# Reading a nanobody interface, side chain by side chain

The target, a CLIP-associating protein 1-like sequence from Hyalella azteca, possibly a single domain: MEEFIPLMLTTDTRKKITIGCDLLKYISDPANSIECDDIGRVIDGIVPWMQNSNFKVSTQGLEVMCALVERMKEDFRPYLSGVLPPTIDRLGV

The starting binder, a 113-residue nanobody: DVQLVESGGGLVQPGGSLRLSCAASESIASIVRLAWYRQGPGEQRELVAVILESGDTGYADSVKGRFTISRDNAKNMVYLLMSNLRPEDTAVYYCNRNRGAPWGQGTQVTVSS

Folding the sequences together gives this model.
Amino acid sequence: MEEFIPLMLTTDTRKKITIGCDLLKYISDPANSIECDDIGRVIDGIVPWMQNSNFKVSTQGLEVMCALVERMKEDFRPYLSGVLPPTIDRLGV
Amino acid sequence: DVQLVESGGGLVQPGGSLRLSCAASESIASIVRLAWYRQGPGEQRELVAVILESGDTGYADSVKGRFTISRDNAKNMVYLLMSNLRPEDTAVYYCNRNRGAPWGQGTQVTVSS
């Protein structure tokens, strides 16, 4: 999963959408490993995506985060405090 | 199960260039992510570059601006073009579709004068 961190640094809105689509496709396939030395860095990289002013990008970020929660289940619990405030703010938009 | 076979390694002088190849046993057109990793002597395996199905690319900071990953879906090939090579680029290079997949034998790159 750490290989996606460099991809998440893009400032190009069109690339954010295409990268987000492929990231969602990757996480959503149970045949793909989500193993990562520090999954917290990946989660932290998605948070700004959820906060993007572009609705397509922020919706993609939320979908990606939800897919990751589904894969990690209880292992996601330590990261909830960093994710819940941005997620709640996006739902209010 | 897609098998990936690395090739194109060798001995090169500092400042030189080399292109690594990764041949797939099946179509790569629908493979979401393909990446190059490397492992130097006594080091852990580290990410070098990644390419997505969309064509979007990412690089480790240590190789950014010097290395270029590409994919040729028609030939079922992934490439790593390495330029301005340094002794610290000496490693076994691996291509991979996900971290859970078996690693290939890799291809040795040695940068030495």

The site spans two helical stretches of the target, Glu2 to Leu7 and Lys15 to Tyr26, and a loop running from Asn32 to Asp37. It mixes hydrophobic residues, including Phe4, Leu7 and Ile19, with many acidic ones. Both chains are numbered sequentially, without an antibody numbering scheme.

Every structure and binding effect described here is computed, not measured. Each mutant is made from the incumbent, the best design so far, and compared with it.

## CDR3 and CDR2 among the target's acids

R99H is about as likely to bind as the starting design, by the model. In the binder's CDR3, Arg99 lies against target Glu35 and forms a salt bridge with Asp37, whereas His99 hydrogen-bonds to Glu2. One polar contact may compensate for another. The incumbent stays.

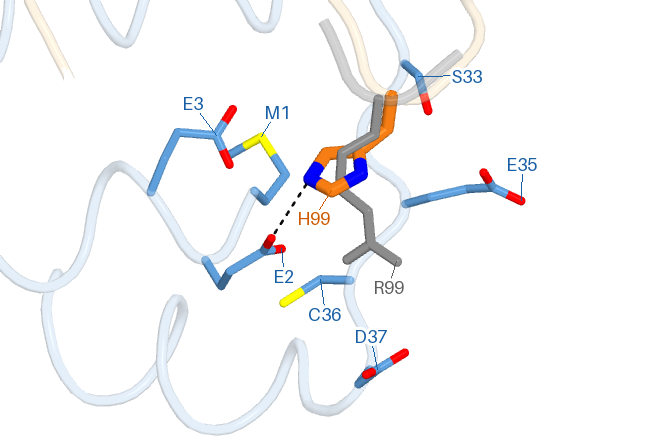
R99H near target Glu2, Glu35 and Asp37, with the old side chain gray, the new one orange and target residues blue. Dashes in these pictures mark polar contacts in a single prediction; only those that persist from model to model count as bonds in the text.

S54D+G100A is far less likely to bind, by the model, and is discarded. Ser54 in CDR2 hydrogen-bonds to target Asp22, while Gly100 in CDR3 only grazes Ser33. The mutant cannot be placed reliably on the target. Repulsion between Asp54 and Asp22 is plausible, but the two mutations are not separated.

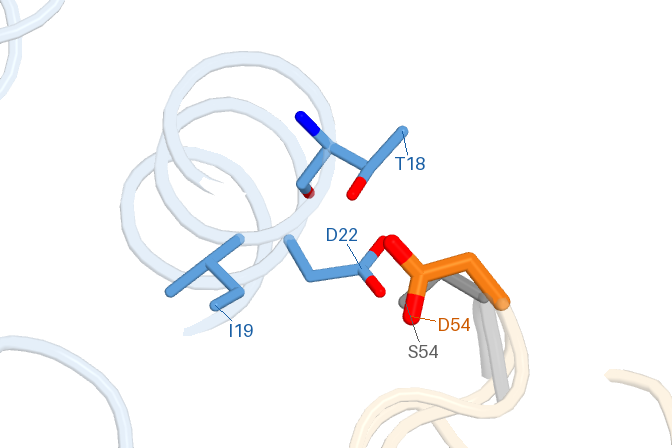
S54D, overlaid on the earlier design's pose, near target Thr18, Ile19 and Asp22.

The model rates S54R+G100N more likely to bind, making it the incumbent. Arg54 keeps the backbone hydrogen bond to target Asp22, adds a salt bridge to it, and lies along Thr18 and Cys21. Asn100 hydrogen-bonds to target Ser33, which glycine scarcely reached. Both look useful, though neither can take the credit alone. In this pose, binder Arg99 pairs with target Glu2.

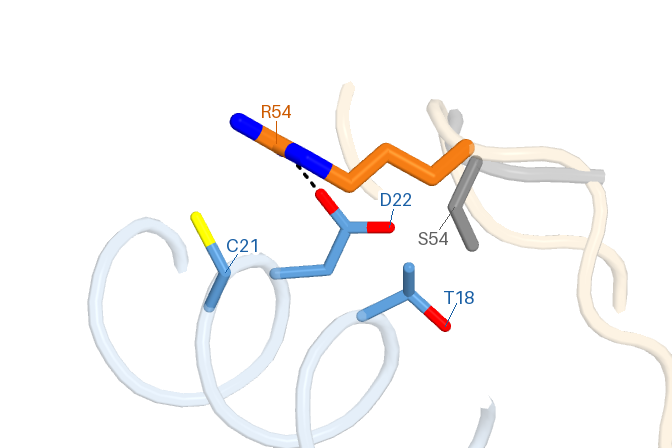
S54R beside target Thr18, Cys21 and Asp22.

## CDR2 across the target's helices

L52F+R99N comes out less likely to bind in the model and is dropped. Binder Leu52 nestles among target Phe4, Leu7, Ile19 and Asp22; phenylalanine loses Ile19 and meets Glu3 instead. Asn99 gives up the salt bridge to Glu2 and only brushes Tyr26 and Ser33. Either mutation could be responsible.

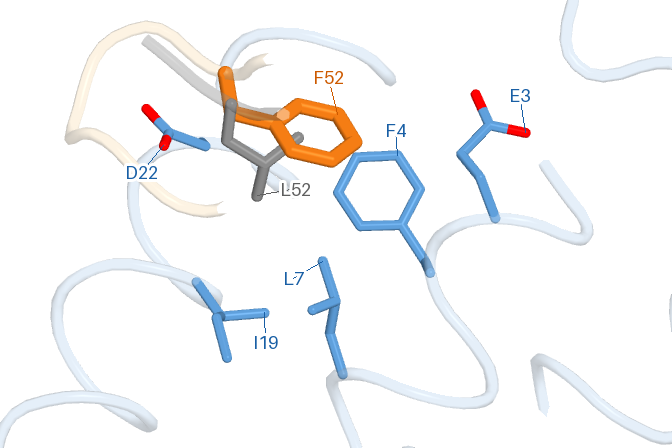
L52F among target Glu3, Phe4, Leu7, Ile19 and Asp22.

L52N also lowers the modelled likelihood of binding, so leucine stays. Asparagine is similar in size but polar, and makes only glancing contact with target Leu7, Ile19 and Asp22. Binder Val32 also loses its packing against Asp22, Lys25 and Tyr26. An amide seems a poor match for this largely hydrophobic patch.

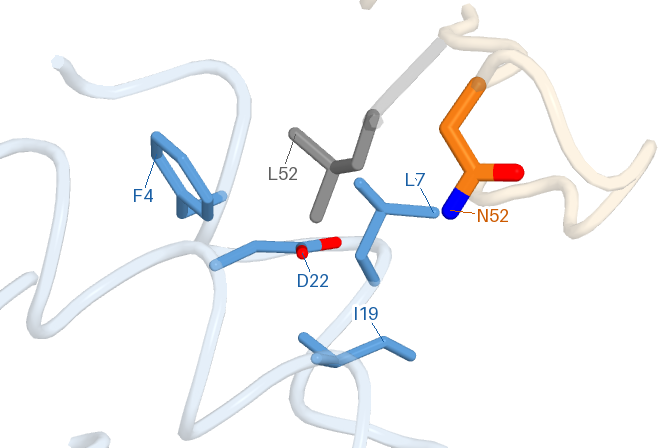
L52N near target Phe4, Leu7, Ile19 and Asp22.

With R54W, the binder is less likely to bind, by the model, and the incumbent stands. Tryptophan retains the backbone hydrogen bond to target Asp22 but loses the salt bridge and the contacts with Thr18 and Cys21. Arginine's charge and flexible reach probably suit this surface better than a rigid ring.

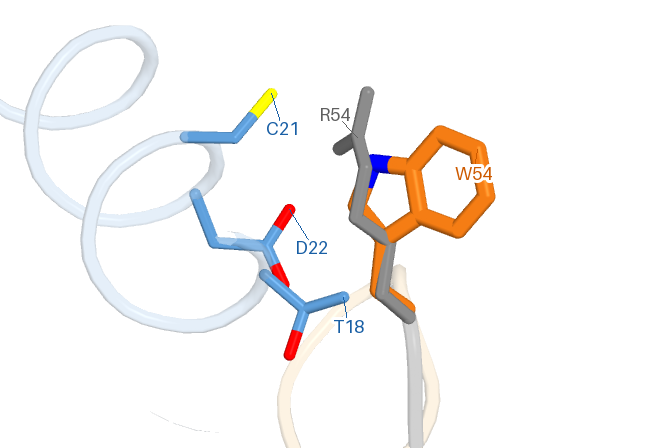
R54W beside target Thr18, Cys21 and Asp22.

L52Y is rejected as far less likely to bind, by the model. Leucine's fit among target Phe4, Leu7, Ile19 and Asp22 gives way to a complex with no dependable pose. A large ring ending in a hydroxyl may be hard to accommodate there.

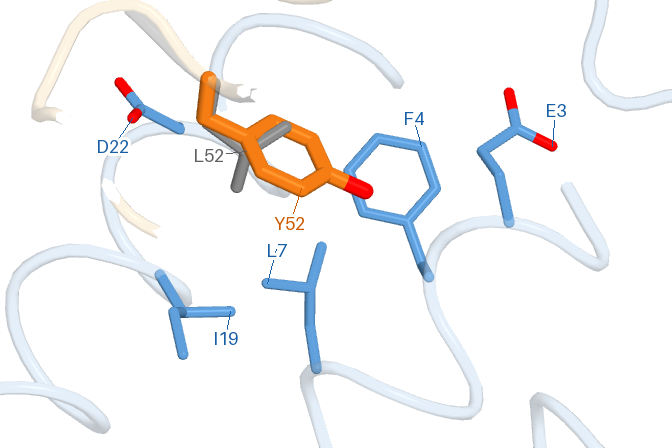
L52Y, overlaid on the earlier design's pose, among target Phe4, Leu7, Ile19 and Asp22.

The model finds R54I+N100L less likely to bind, and neither mutation is kept. Ile54 still contacts target Thr18, Cys21 and Asp22, backbone hydrogen bond included, but cannot form the salt bridge. Leu100 touches Ser33 without hydrogen-bonding to it. Packing survives at both positions, which suggests that one or both of the lost polar interactions matter.

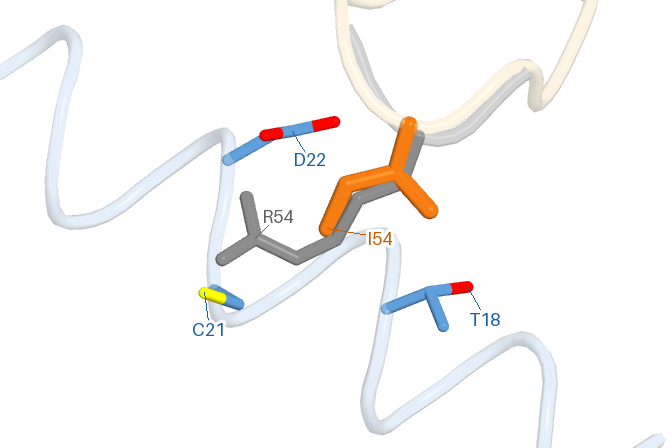
R54I against target Thr18, Cys21 and Asp22.

G58Y is more likely to bind, by the model, and becomes the incumbent. Gly58 in CDR2 has no side chain and hardly reaches target Pro6 and Leu7. Tyrosine rests against Glu3 and Pro6, probably covering surface that glycine left unused; aromatic rings often stack well on proline. Elsewhere, binder Asn100 gains a hydrogen bond to Glu35, while binder Arg33, Tyr37 and Leu47 lose contacts near the target's N-terminus.

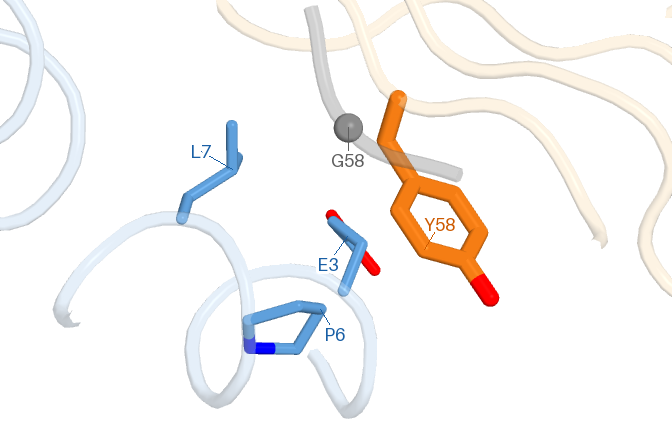
G58Y beside target Glu3, Pro6 and Leu7.

For L52Q, the model makes binding far less likely, so the incumbent remains. Leu52, which in this incumbent contacts target Phe4 and Asp22, becomes a longer, polar residue, and no trustworthy pose emerges. As with asparagine, placing an amide against nonpolar surface may be the difficulty.

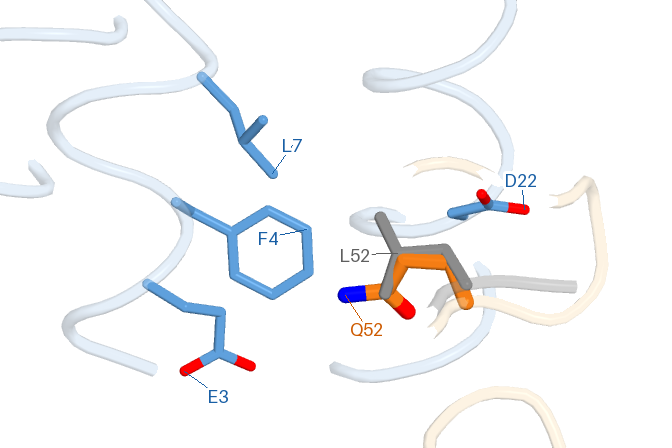
L52Q near target Glu3, Phe4, Leu7 and Asp22.

## CDR3 and CDR1 around target Tyr26

N98R is less likely to bind in the model and is not retained. Binder Asn98 only skims target Tyr26 and Ser33, whereas arginine hydrogen-bonds to the backbone of Ala31. Meanwhile binder Asn100 loses its hydrogen bonds to Ser33 and Glu35. That loss may outweigh the gains, which include a salt bridge from binder Arg99 to Glu2.

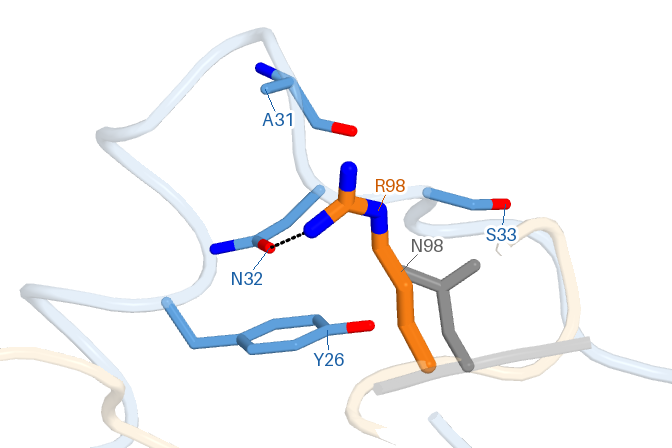
N98R near target Tyr26, Ala31, Asn32 and Ser33.

R33L takes over as the incumbent, being more likely to bind by the model. Arg33 in CDR1 contacts target Glu3 and Tyr26, with a salt bridge to Glu3. Leucine sacrifices the bridge but keeps both neighbours and adds Phe4. The binder's framework residues Tyr37 and Leu47 now engage Glu3, Tyr37 through a hydrogen bond, while Tyr58 lets go of it. Hydrophobic packing against the target's aromatic rings seems worth more here than the charge pair, perhaps because Glu3 finds other partners.

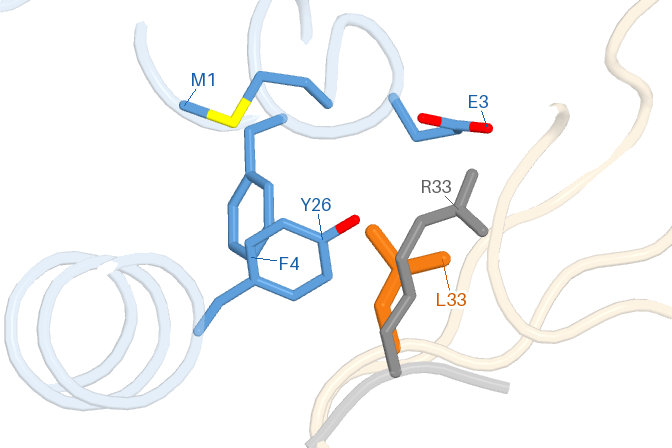
R33L among target Glu3, Phe4 and Tyr26.

## The CDR2 face and the CDR3 loop

By the model, L52D is far less likely to bind, and it is set aside. Leucine's contacts with target Phe4, Leu7, Ile19 and Asp22 have no counterpart to inspect, because the mutant's placement is uncertain. Aspartate would probably pay both for burying a charge and for sitting near Asp22.

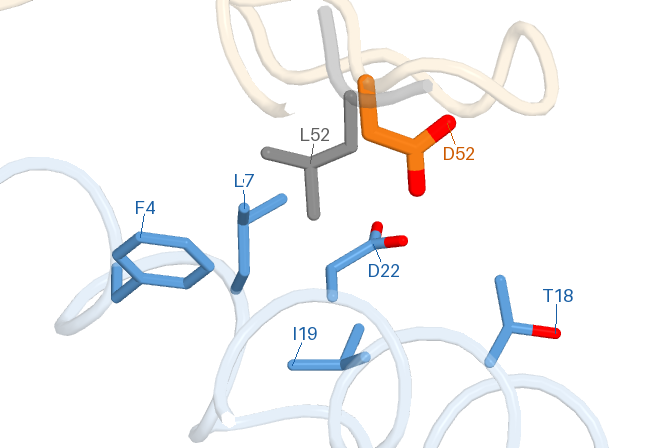
L52D near target Phe4, Leu7, Ile19 and Asp22.

D56H+N100Y proves less likely to bind in the model, leaving the incumbent in place. Like Asp56 in CDR2, His56 hydrogen-bonds to target Thr18 and touches Ile19; it also reaches Lys15 and removes a negative charge near Asp22. Tyr100 trades the hydrogen bond to Ser33 for bonds to Glu2 and Asp37. These contacts look reasonable and do not explain the decline.

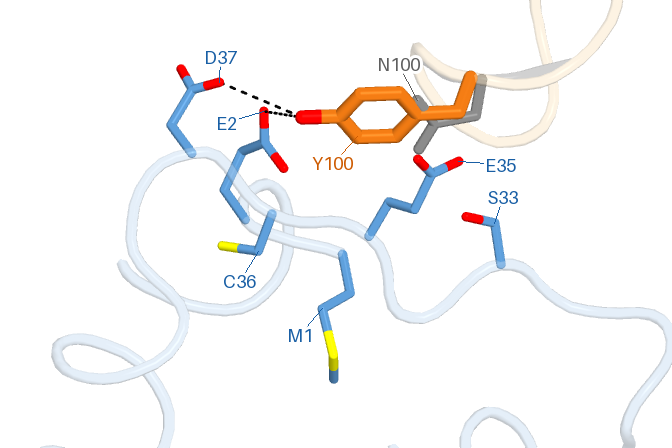
N100Y near target Glu2, Ser33, Glu35, Cys36 and Asp37.

R97G reduces the modelled likelihood of binding and is not carried forward. Arg97 in CDR3 makes only marginal contact with target Tyr26 and Asn32, and glycine makes none that persists. However, binder Arg99 loses its packing on Glu2 and its backbone hydrogen bond to Glu3. Arg97 may help shape the loop, which glycine would loosen.

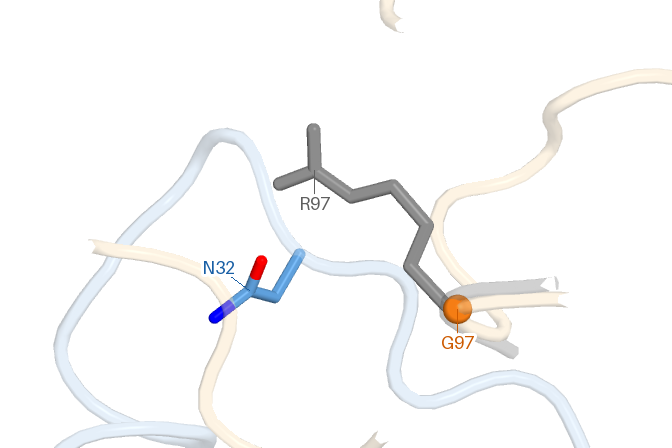
R97G near target Asn32.

The model judges E53K+R99L far less likely to bind, so the incumbent holds. Binder Glu53, although close to target Asp22, forms a salt bridge with Lys25, and binder Arg99 forms one with Glu2. The mutations remove both charge pairings and may set lysine against lysine. With no reliable pose and two changes at once, the blame cannot be divided.

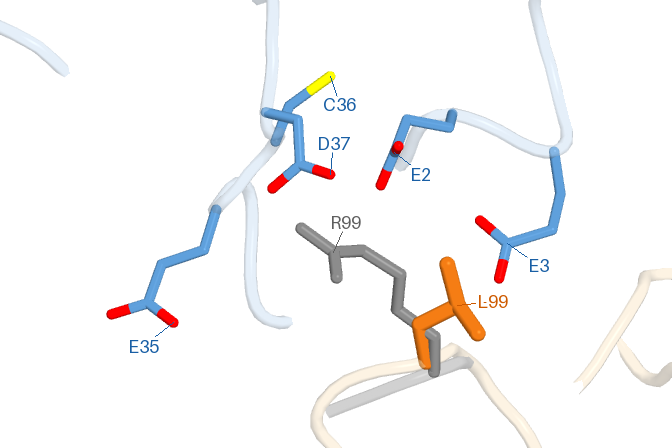
R99L near target Glu2, Glu3, Glu35 and Asp37.

## The whole interface

The best design carries R33L+S54R+G58Y+G100N. By the model, it is far more likely to bind than the starting nanobody, and its interface is predicted with confidence.

Its sequence: DVQLVESGGGLVQPGGSLRLSCAASESIASIVLLAWYRQGPGEQRELVAVILERGDTYYADSVKGRFTISRDNAKNMVYLLMSNLRPEDTAVYYCNRNRNAPWGQGTQVTVSS

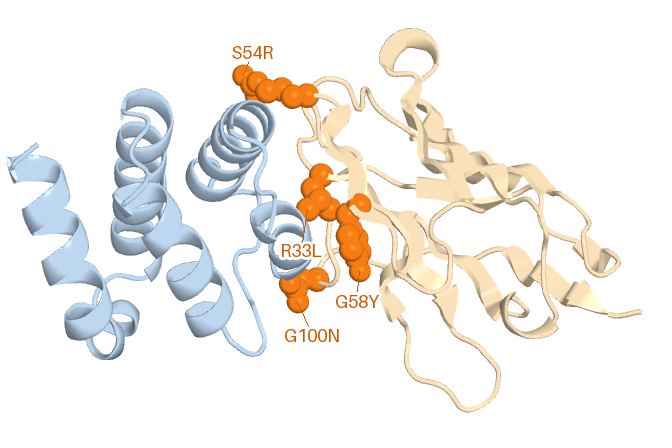
The final complex, with the target pale blue, the binder pale orange and side chains that differ from the start as orange spheres.

The predictions favor a hydrophobic centre with a polar rim. Binder position 52 prefers leucine against target Phe4, Leu7, Ile19 and Asp22; every polar, acidic or aromatic replacement tried fares worse, though phenylalanine appears only in a double mutant. Leucine at binder position 33 extends the packing to Tyr26, alongside binder Val32, and tyrosine at 58 covers target Pro6 and Leu7. The framework's Tyr37 and Leu47 attend to target Glu3.

Around the rim, the favored arrangement pairs binder Arg54 with target Asp22 and binder Glu53 with target Lys25. Binder Asp56 and Asn100 supply hydrogen bonds to target Thr18 and Ser33, respectively, although their individual contributions are not isolated. Position 99 faces acidic residues and suits arginine, with histidine comparable in the starting design.

The predictions argue against tryptophan at binder position 54, arginine at 98 and glycine at 97, and more tentatively against an acid at 54 or a lysine at 53. A new contact is best judged together with what its neighbours lose.